# Designing a minibinder against a VapC family toxin

The target is a type II toxin-antitoxin system VapC family toxin.

Target sequence: MIGLDTNVVVRYLVQDDPRQSPIASALIEDLTEADPGYLSLVTVVEVYWVLRRAYKVPGARCVEVLNGLLDARELRVERDEVVRSALAECRSGVDFADAVIAELGRAAGCQRTETFDRRAARHHAMHLIDEGAAAPNRPEPAATSSTSSEKTGLASTTAPVHTRTSG

Starting binder: SADELRARAEALVARARARGFEVLSIEPATKKFLHLYLRTRSGDVRLLIIPVSVDMPDARFDDNLREFDEALDEINQ

Predicted structure:
Amino acid sequence: MIGLDTNVVVRYLVQDDPRQSPIASALIEDLTEADPGYLSLVTVVEVYWVLRRAYKVPGARCVEVLNGLLDARELRVERDEVVRSALAECRSGVDFADAVIAELGRAAGCQRTETFDRRAARHHAMHLIDEGAAAPNRPEPAATSSTSSEKTGLASTTAPVHTRTSG
Amino acid sequence: SADELRARAEALVARARARGFEVLSIEPATKKFLHLYLRTRSGDVRLLIIPVSVDMPDARFDDNLREFDEALDEINQ
Repeated sequence: MIGLDTNVVVRYLVQDDPRQSPIASALIEDLTEADPGYLSLVTVVEVYWVLRRAYKVPGARCVEVLNGLLDARELRVERDEVVRSALAECRSGVDFADAVIAELGRAAGCQRTETFDRRAARHHAMHLIDEGAAAPNRPEPAATSSTSSEKTGLASTTAPVHTRTSG
Repeated sequence: SADELRARAEALVARARARGFEVLSIEPATKKFLHLYLRTRSGDVRLLIIPVSVDMPDARFDDNLREFDEALDEINQ
């Protein structure tokens, strides 16, 4: 069993390098179920991103390309059950990389995966963080302690400061 | 079989032409993938990488056709 790097898989799929693509094809097409190639989870996610970003392949097409790799008996994919579940979630509009993150979290026994990304939160195991939840926790200024005017019973000073910490 | 692969390739070509693409070529790029080269109305050349095998069930190919149509529509946008 041999490992396949992202570049080897991309040259095989895209066939855009007149020197490397024939070499990648010869290597991959000589594999068998008994002596397979190995794709790590990192390699699968990188292949997805290279097709999407560098080659502008539509997301639905990337999903079907990855399904084609999973169907190959001569290819063994790390955590193929996670990858299959993540690809199935892409039908609901979740990005593949986000679906992998969520499925790995679920498989590890996470209650949920926290995200700031609304698209990622379409995955049933992800939770969109409420960015306003920290802001309402302001201490109320007691306006009146040091004054006896009407003030405005609002002494003090605002303490909005917790909203200023990033993170 | 080769006849089934040819019929599936012809179905992909027909769908691309129906959506206004010029089909430049369709060919087996590898044992597991077809390459379909299209020209858009703006003159751009695009490659679609399509997993097709002789063992692929008809229901899976029909699902692939639906997603293929979505990819064509995305390119036209």

All structures and binding outcomes here are computational predictions, and none has been measured.

## The first strand, loop and second strand

The first variant, p.Lys31His, is predicted to be neutral for binding. Lys31, in a binder loop, lies against target Glu29 and makes a backbone hydrogen bond with it. Histidine keeps both contacts and adds hydrogen bonds to target Tyr12, Glu29 and Glu74, but these bring no clear gain, so the starting design remains the baseline.

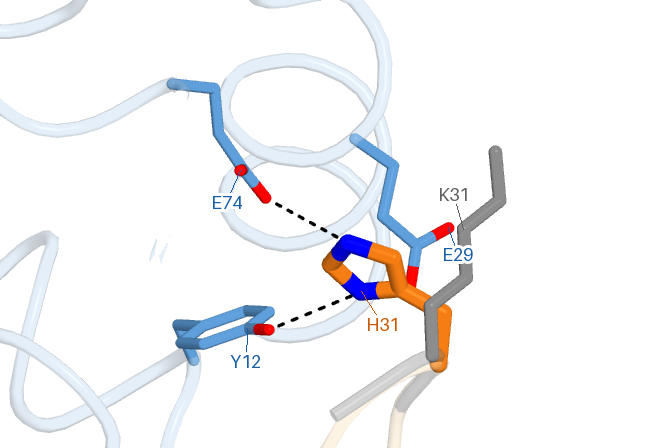
The p.Lys31His site with target Tyr12, Glu29 and Glu74, showing the old side chain in gray, the new in orange and target residues in blue. In every panel, a dashed line is a polar contact in that particular model; the text goes by what most predictions agree on, which may be fewer bonds.

In the model, p.His35Tyr makes the binder far less sticky. From the second strand, His35 hydrogen-bonds to the backbone of target Leu13 and rests against Val14 and Gln15. With tyrosine no reliable complex emerges, perhaps because the longer side chain cannot fit while preserving that bond.

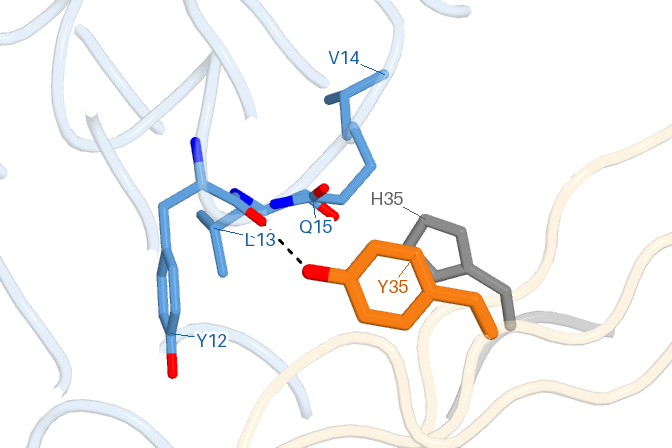
The p.His35Tyr site with target Tyr12, Leu13, Val14 and Gln15.

Against the baseline, p.Thr30Tyr with p.Lys32Ser is predicted to bind far worse. Binder Thr30 hydrogen-bonds to target Tyr12 and touches Gln15, while Lys32 lies on target Ala72 and forms a salt bridge with target Glu74. The variant has no convincing placement, and either the added bulk or the lost charge could be responsible.

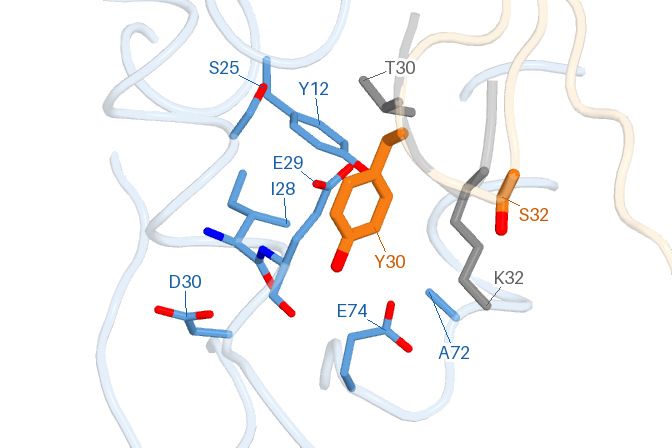
The p.Thr30Tyr and p.Lys32Ser variant laid onto the earlier design's pose, near target Tyr12, Glu29, Ala72 and Glu74.

## The second helix and the hydrophobic patch

For this binder, p.Ala71Ile is expected to hinder binding severely. Ala71 sits in the second helix, against target Pro58. Isoleucine leaves the docking uncertain, which suggests that a branched side chain is awkward at such close quarters.

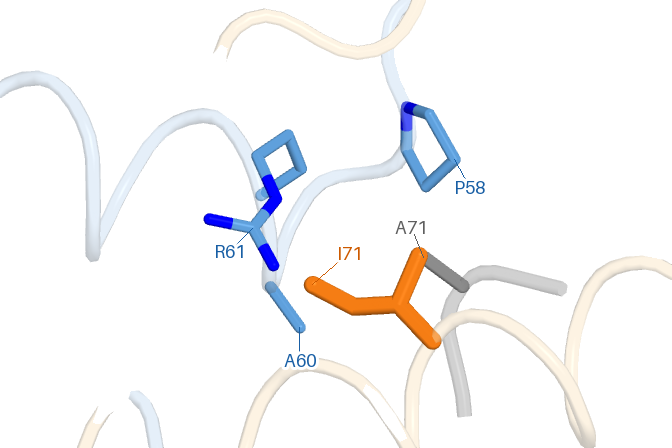
The p.Ala71Ile site with target Pro58, Ala60 and Arg61.

With p.Phe33Ala, the modelled grip is far looser. The ring of Phe33 reaches from the second strand into a patch formed by target Tyr12, Leu13, Val65, Gly68 and Leu69. A methyl group cannot cover that greasy surface, which probably explains why the variant finds no settled position.

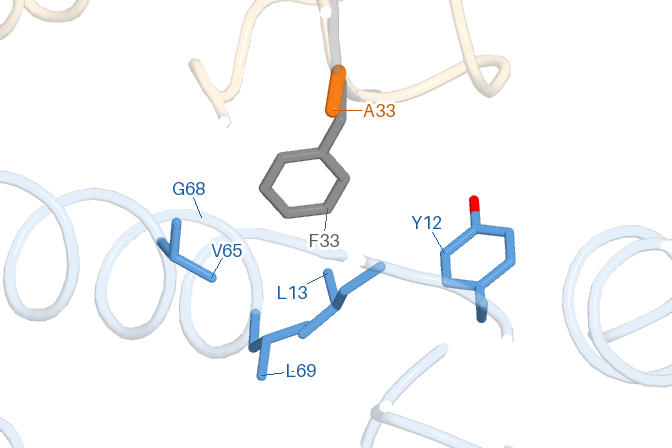
The p.Phe33Ala site with target Tyr12, Leu13, Val65, Gly68 and Leu69.

Predicted affinity after p.Glu67Phe with p.Glu74Asn is sharply reduced. Binder Glu67 forms a salt bridge with target Arg91 but also presses against the like-charged target Glu64, and binder Glu74 leans on target Pro58. The variant cannot be placed reliably, and the two substitutions' effects cannot be separated.

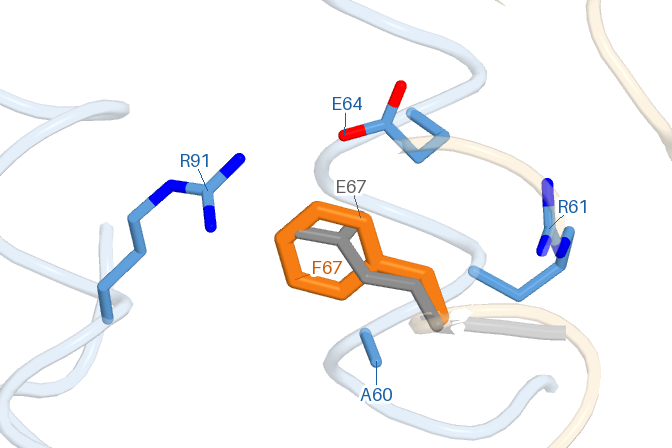
The p.Glu67Phe site near target Arg61, Glu64 and Arg91, with the variant laid onto the earlier design's pose.

For p.Arg60Tyr with p.Asn64Gln, the computed verdict is unfavorable. In the binder's second helix, Arg60 forms a salt bridge with target Asp71 and Asn64 hydrogen-bonds to target Arg61. Tyrosine removes the charge and glutamine moves the amide outward, so either might account for the poorly defined complex.

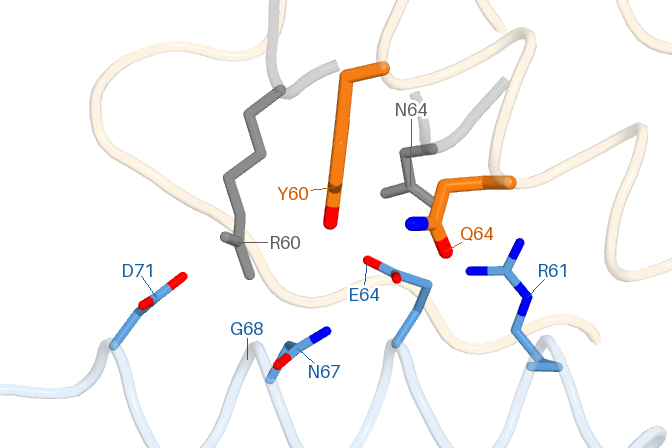
The p.Arg60Tyr and p.Asn64Gln variant laid onto the earlier design's pose, near target Arg61, Glu64 and Asp71.

The substitution p.Arg66Gly renders the binder stickier in the prediction. Neither residue at this helix position makes a lasting contact with the target, but binder Glu74 gains a salt bridge to target Arg52. The benefit seems indirect, perhaps from a small adjustment of the helix. This variant becomes the baseline.

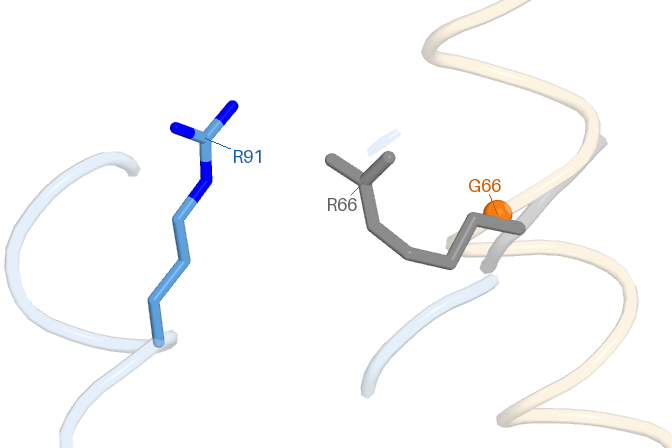
The p.Arg66Gly site with target Arg91.

Compared with the new baseline, p.Phe68Ala with p.Glu70Trp is predicted to bind far worse. Binder Phe68 lies against target Arg61, and Glu70 only grazes target Ala60. No dependable complex forms in the model, which could reflect the missing ring, the bulky tryptophan or both.

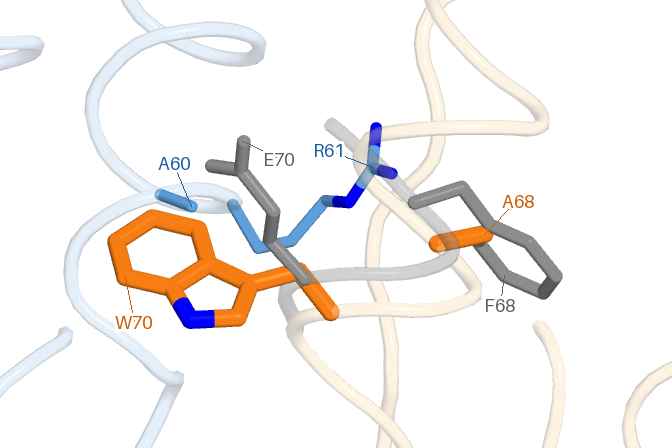
The p.Phe68Ala and p.Glu70Trp sites with target Ala60 and Arg61.

## The surfaces facing target Val14 and Arg61

In the calculation, p.His35Asn greatly hinders binding. Asparagine hydrogen-bonds to the backbone of target Leu13 and Val14 but loses histidine's packing against Val14 and Gln15. Binder Ala29 settles onto Gln15, while the bond from binder Thr30 to target Tyr12 and the salt bridge to target Arg52 disappear. Taken with the tyrosine result, this suggests that the site needs histidine's shape as well as its hydrogen bond.

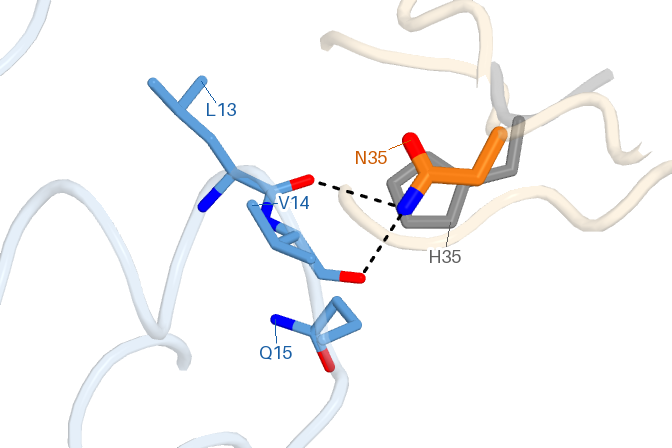
The p.His35Asn site with target Leu13, Val14 and Gln15.

With p.Glu67Ser, the binder is expected to hold the target more tightly. Serine still touches target Glu64, now without a clash of charges, and hydrogen-bonds to target Arg61. Binder Glu70 takes over the salt bridge to target Arg91. Relief of repulsion by a small polar residue is a likely explanation, and the substitution joins p.Arg66Gly in the baseline.

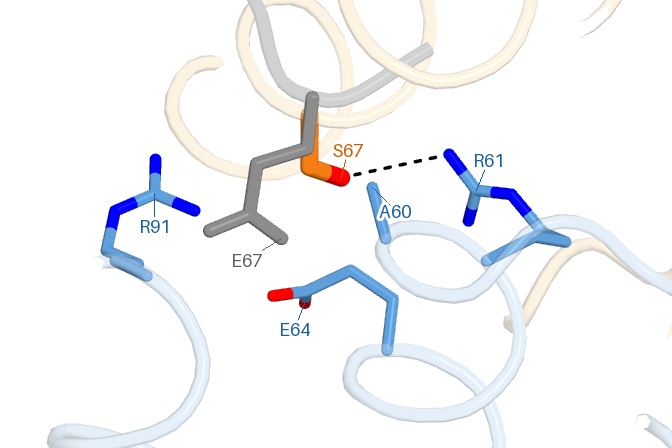
The p.Glu67Ser site with target Ala60, Arg61, Glu64 and Arg91.

Modelled affinity after p.Ile49Asp falls steeply. Ile49, on the binder's third strand, nestles against target Leu13 and Val65. Aspartate yields no credible complex, presumably because burying a carboxylate against these nonpolar side chains is costly.

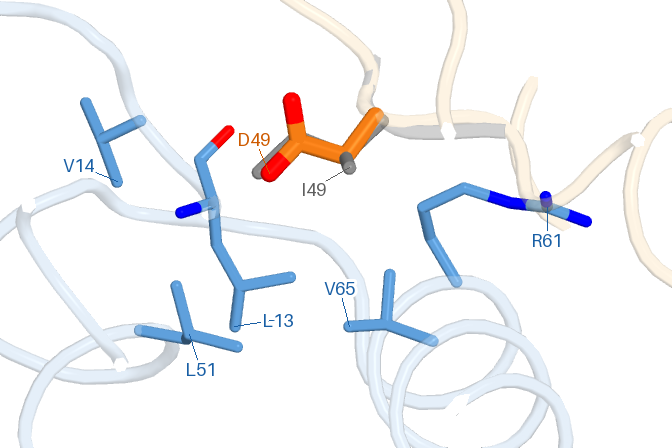
The p.Ile49Asp site with target Leu13, Val14 and Val65.

The prediction for p.Arg46Leu with p.Ile50Leu is unfavorable. Binder Arg46 hydrogen-bonds to the backbone of target Lys56, which leucine's side chain cannot do, while position 50 skims target Arg61 either way. Binder Phe33 gains contact with target Gly68, but Ile49, Phe68 and Glu74 all lose contacts. The lost arginine is a plausible cause, though it is not tested alone.

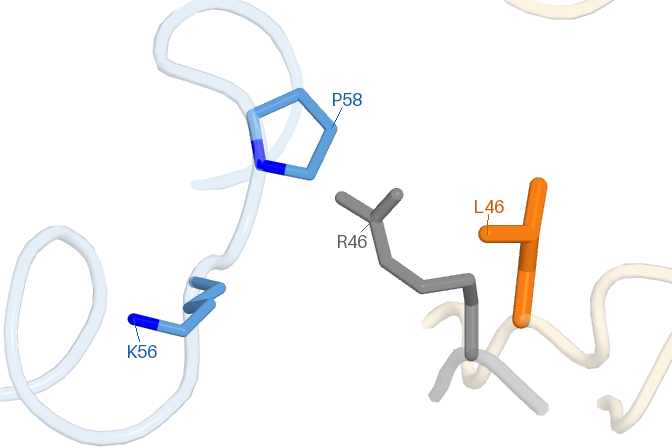
The p.Arg46Leu site with target Lys56 and Pro58.

Together, p.Phe68Met and p.Glu74Leu leave the modelled binder far less sticky. Methionine hardly reaches target Arg61. Leucine gives up everything binder Glu74 provides: the salt bridge to target Arg52, the packing on Pro58 and a hydrogen bond to the Gly59 backbone. The bridge from binder Glu70 to target Arg91 also goes, and either substitution may contribute to the decline.

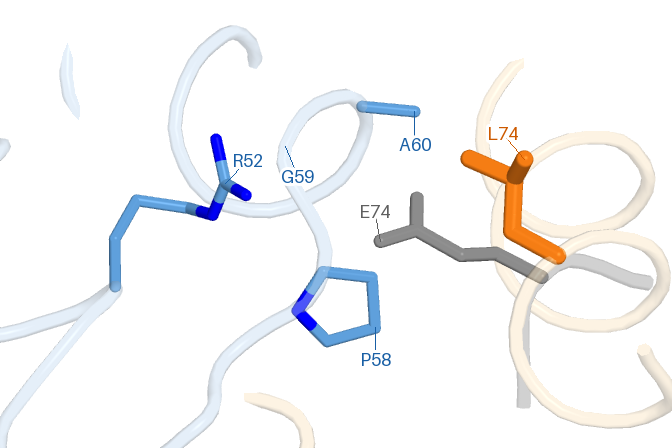
The p.Glu74Leu site with target Arg52, Pro58, Gly59 and Ala60.

## The edges of the interface

Relative to the baseline, p.Asp63Arg is predicted to bind about equally well. Neither side chain at this helix position engages the target consistently, which may be why reversing the charge matters so little. The baseline keeps aspartate.

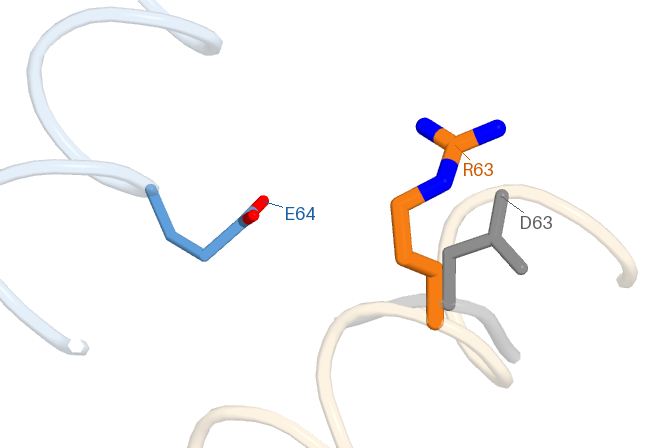
The p.Asp63Arg site with target Glu64.

Here p.Ala71Phe is computed to hinder binding. The ring keeps alanine's contact with target Pro58 and reaches Arg61, but the surrounding contacts shift. Binder Ile49 trades target Leu13 for Val14, Lys32 leaves target Ala72, and Leu48 leaves Pro58. As with isoleucine, extra bulk seems to disturb the fit, although the penalty is milder.

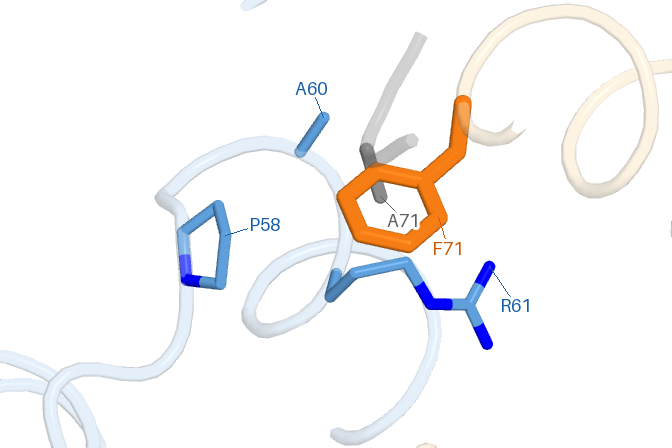
The p.Ala71Phe site with target Pro58, Ala60 and Arg61.

With p.Ala29His, the predicted hold is looser. On the binder's first strand, histidine makes fuller contact with target Gln15 than alanine does. However, binder Thr30 loses its hydrogen bond to target Tyr12, His35 comes off target Val14, and Phe68 comes off target Arg61. The local gain apparently costs more useful contacts.

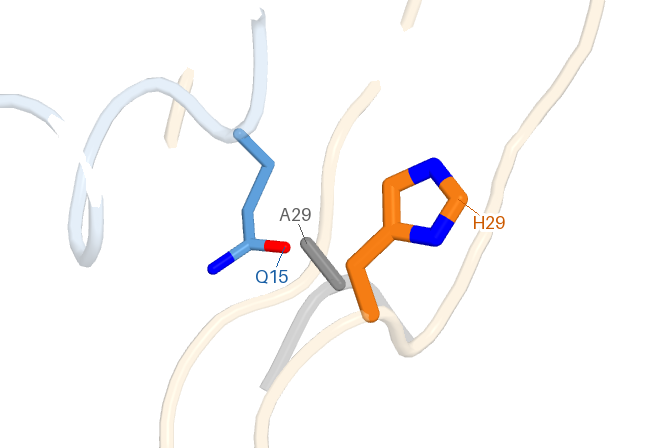
The p.Ala29His site with target Gln15.

Predicted affinity after p.Lys32Arg with p.Ala71Gly is improved. Arginine preserves the contact with target Ala72 and the salt bridge to target Glu74, while glycine just brushes target Pro58 and Ala60. Binder Phe33 gains contact with target Gly68 and Leu47 with target Val14, though the bridge to Arg91 is lost. Less bulk at position 71 may let the binder seat better, but neither substitution can be credited alone. Both are kept.

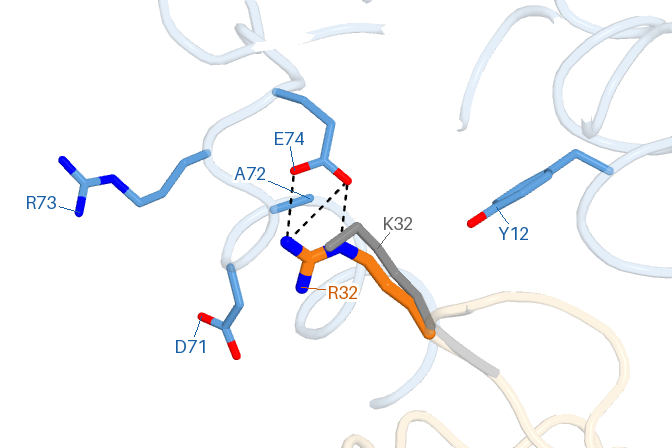
The p.Lys32Arg site with target Tyr12, Ala72 and Glu74.

## The whole interface

The best design carries p.Lys32Arg, p.Arg66Gly, p.Glu67Ser and p.Ala71Gly. It is predicted to bind far better than the starting design, with a confidently modelled interface.

Final binder: SADELRARAEALVARARARGFEVLSIEPATKRFLHLYLRTRSGDVRLLIIPVSVDMPDARFDDNLGSFDEGLDEINQ

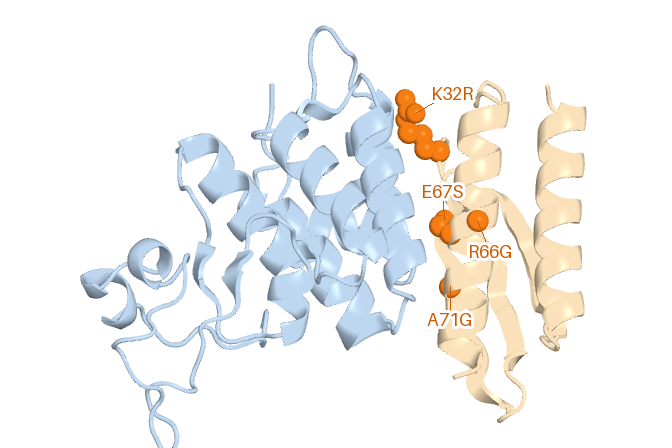
The final complex, with the target in pale blue, the binder in pale orange and side chains that differ from the start as orange spheres.

The predictions favor hydrophobic side chains over the target patch around Leu13 and Val65, supplied by binder Phe33 and Ile49. Beside these, they favor histidine at binder position 35, which both bonds to the target backbone and packs against Val14 and Gln15. Along the second helix, they favor a small, uncharged residue at 67 opposite target Glu64 and alanine or glycine at 71 near target Pro58. Glycine at 66 appears to help indirectly.

Other preferences rest on paired substitutions and are less certain. These are positive charges at binder positions 32 and 60, facing target Glu74 and Asp71, and an acid at binder 74 for target Arg52. The same caution applies to keeping binder Thr30 against target Tyr12, Arg46 by target Lys56, and Asn64 and Phe68 against target Arg61.

The models argue against shrinking Phe33, putting an acid at 49, replacing His35, and adding bulk at binder positions 29 or 71, where a new contact can come at the expense of established ones.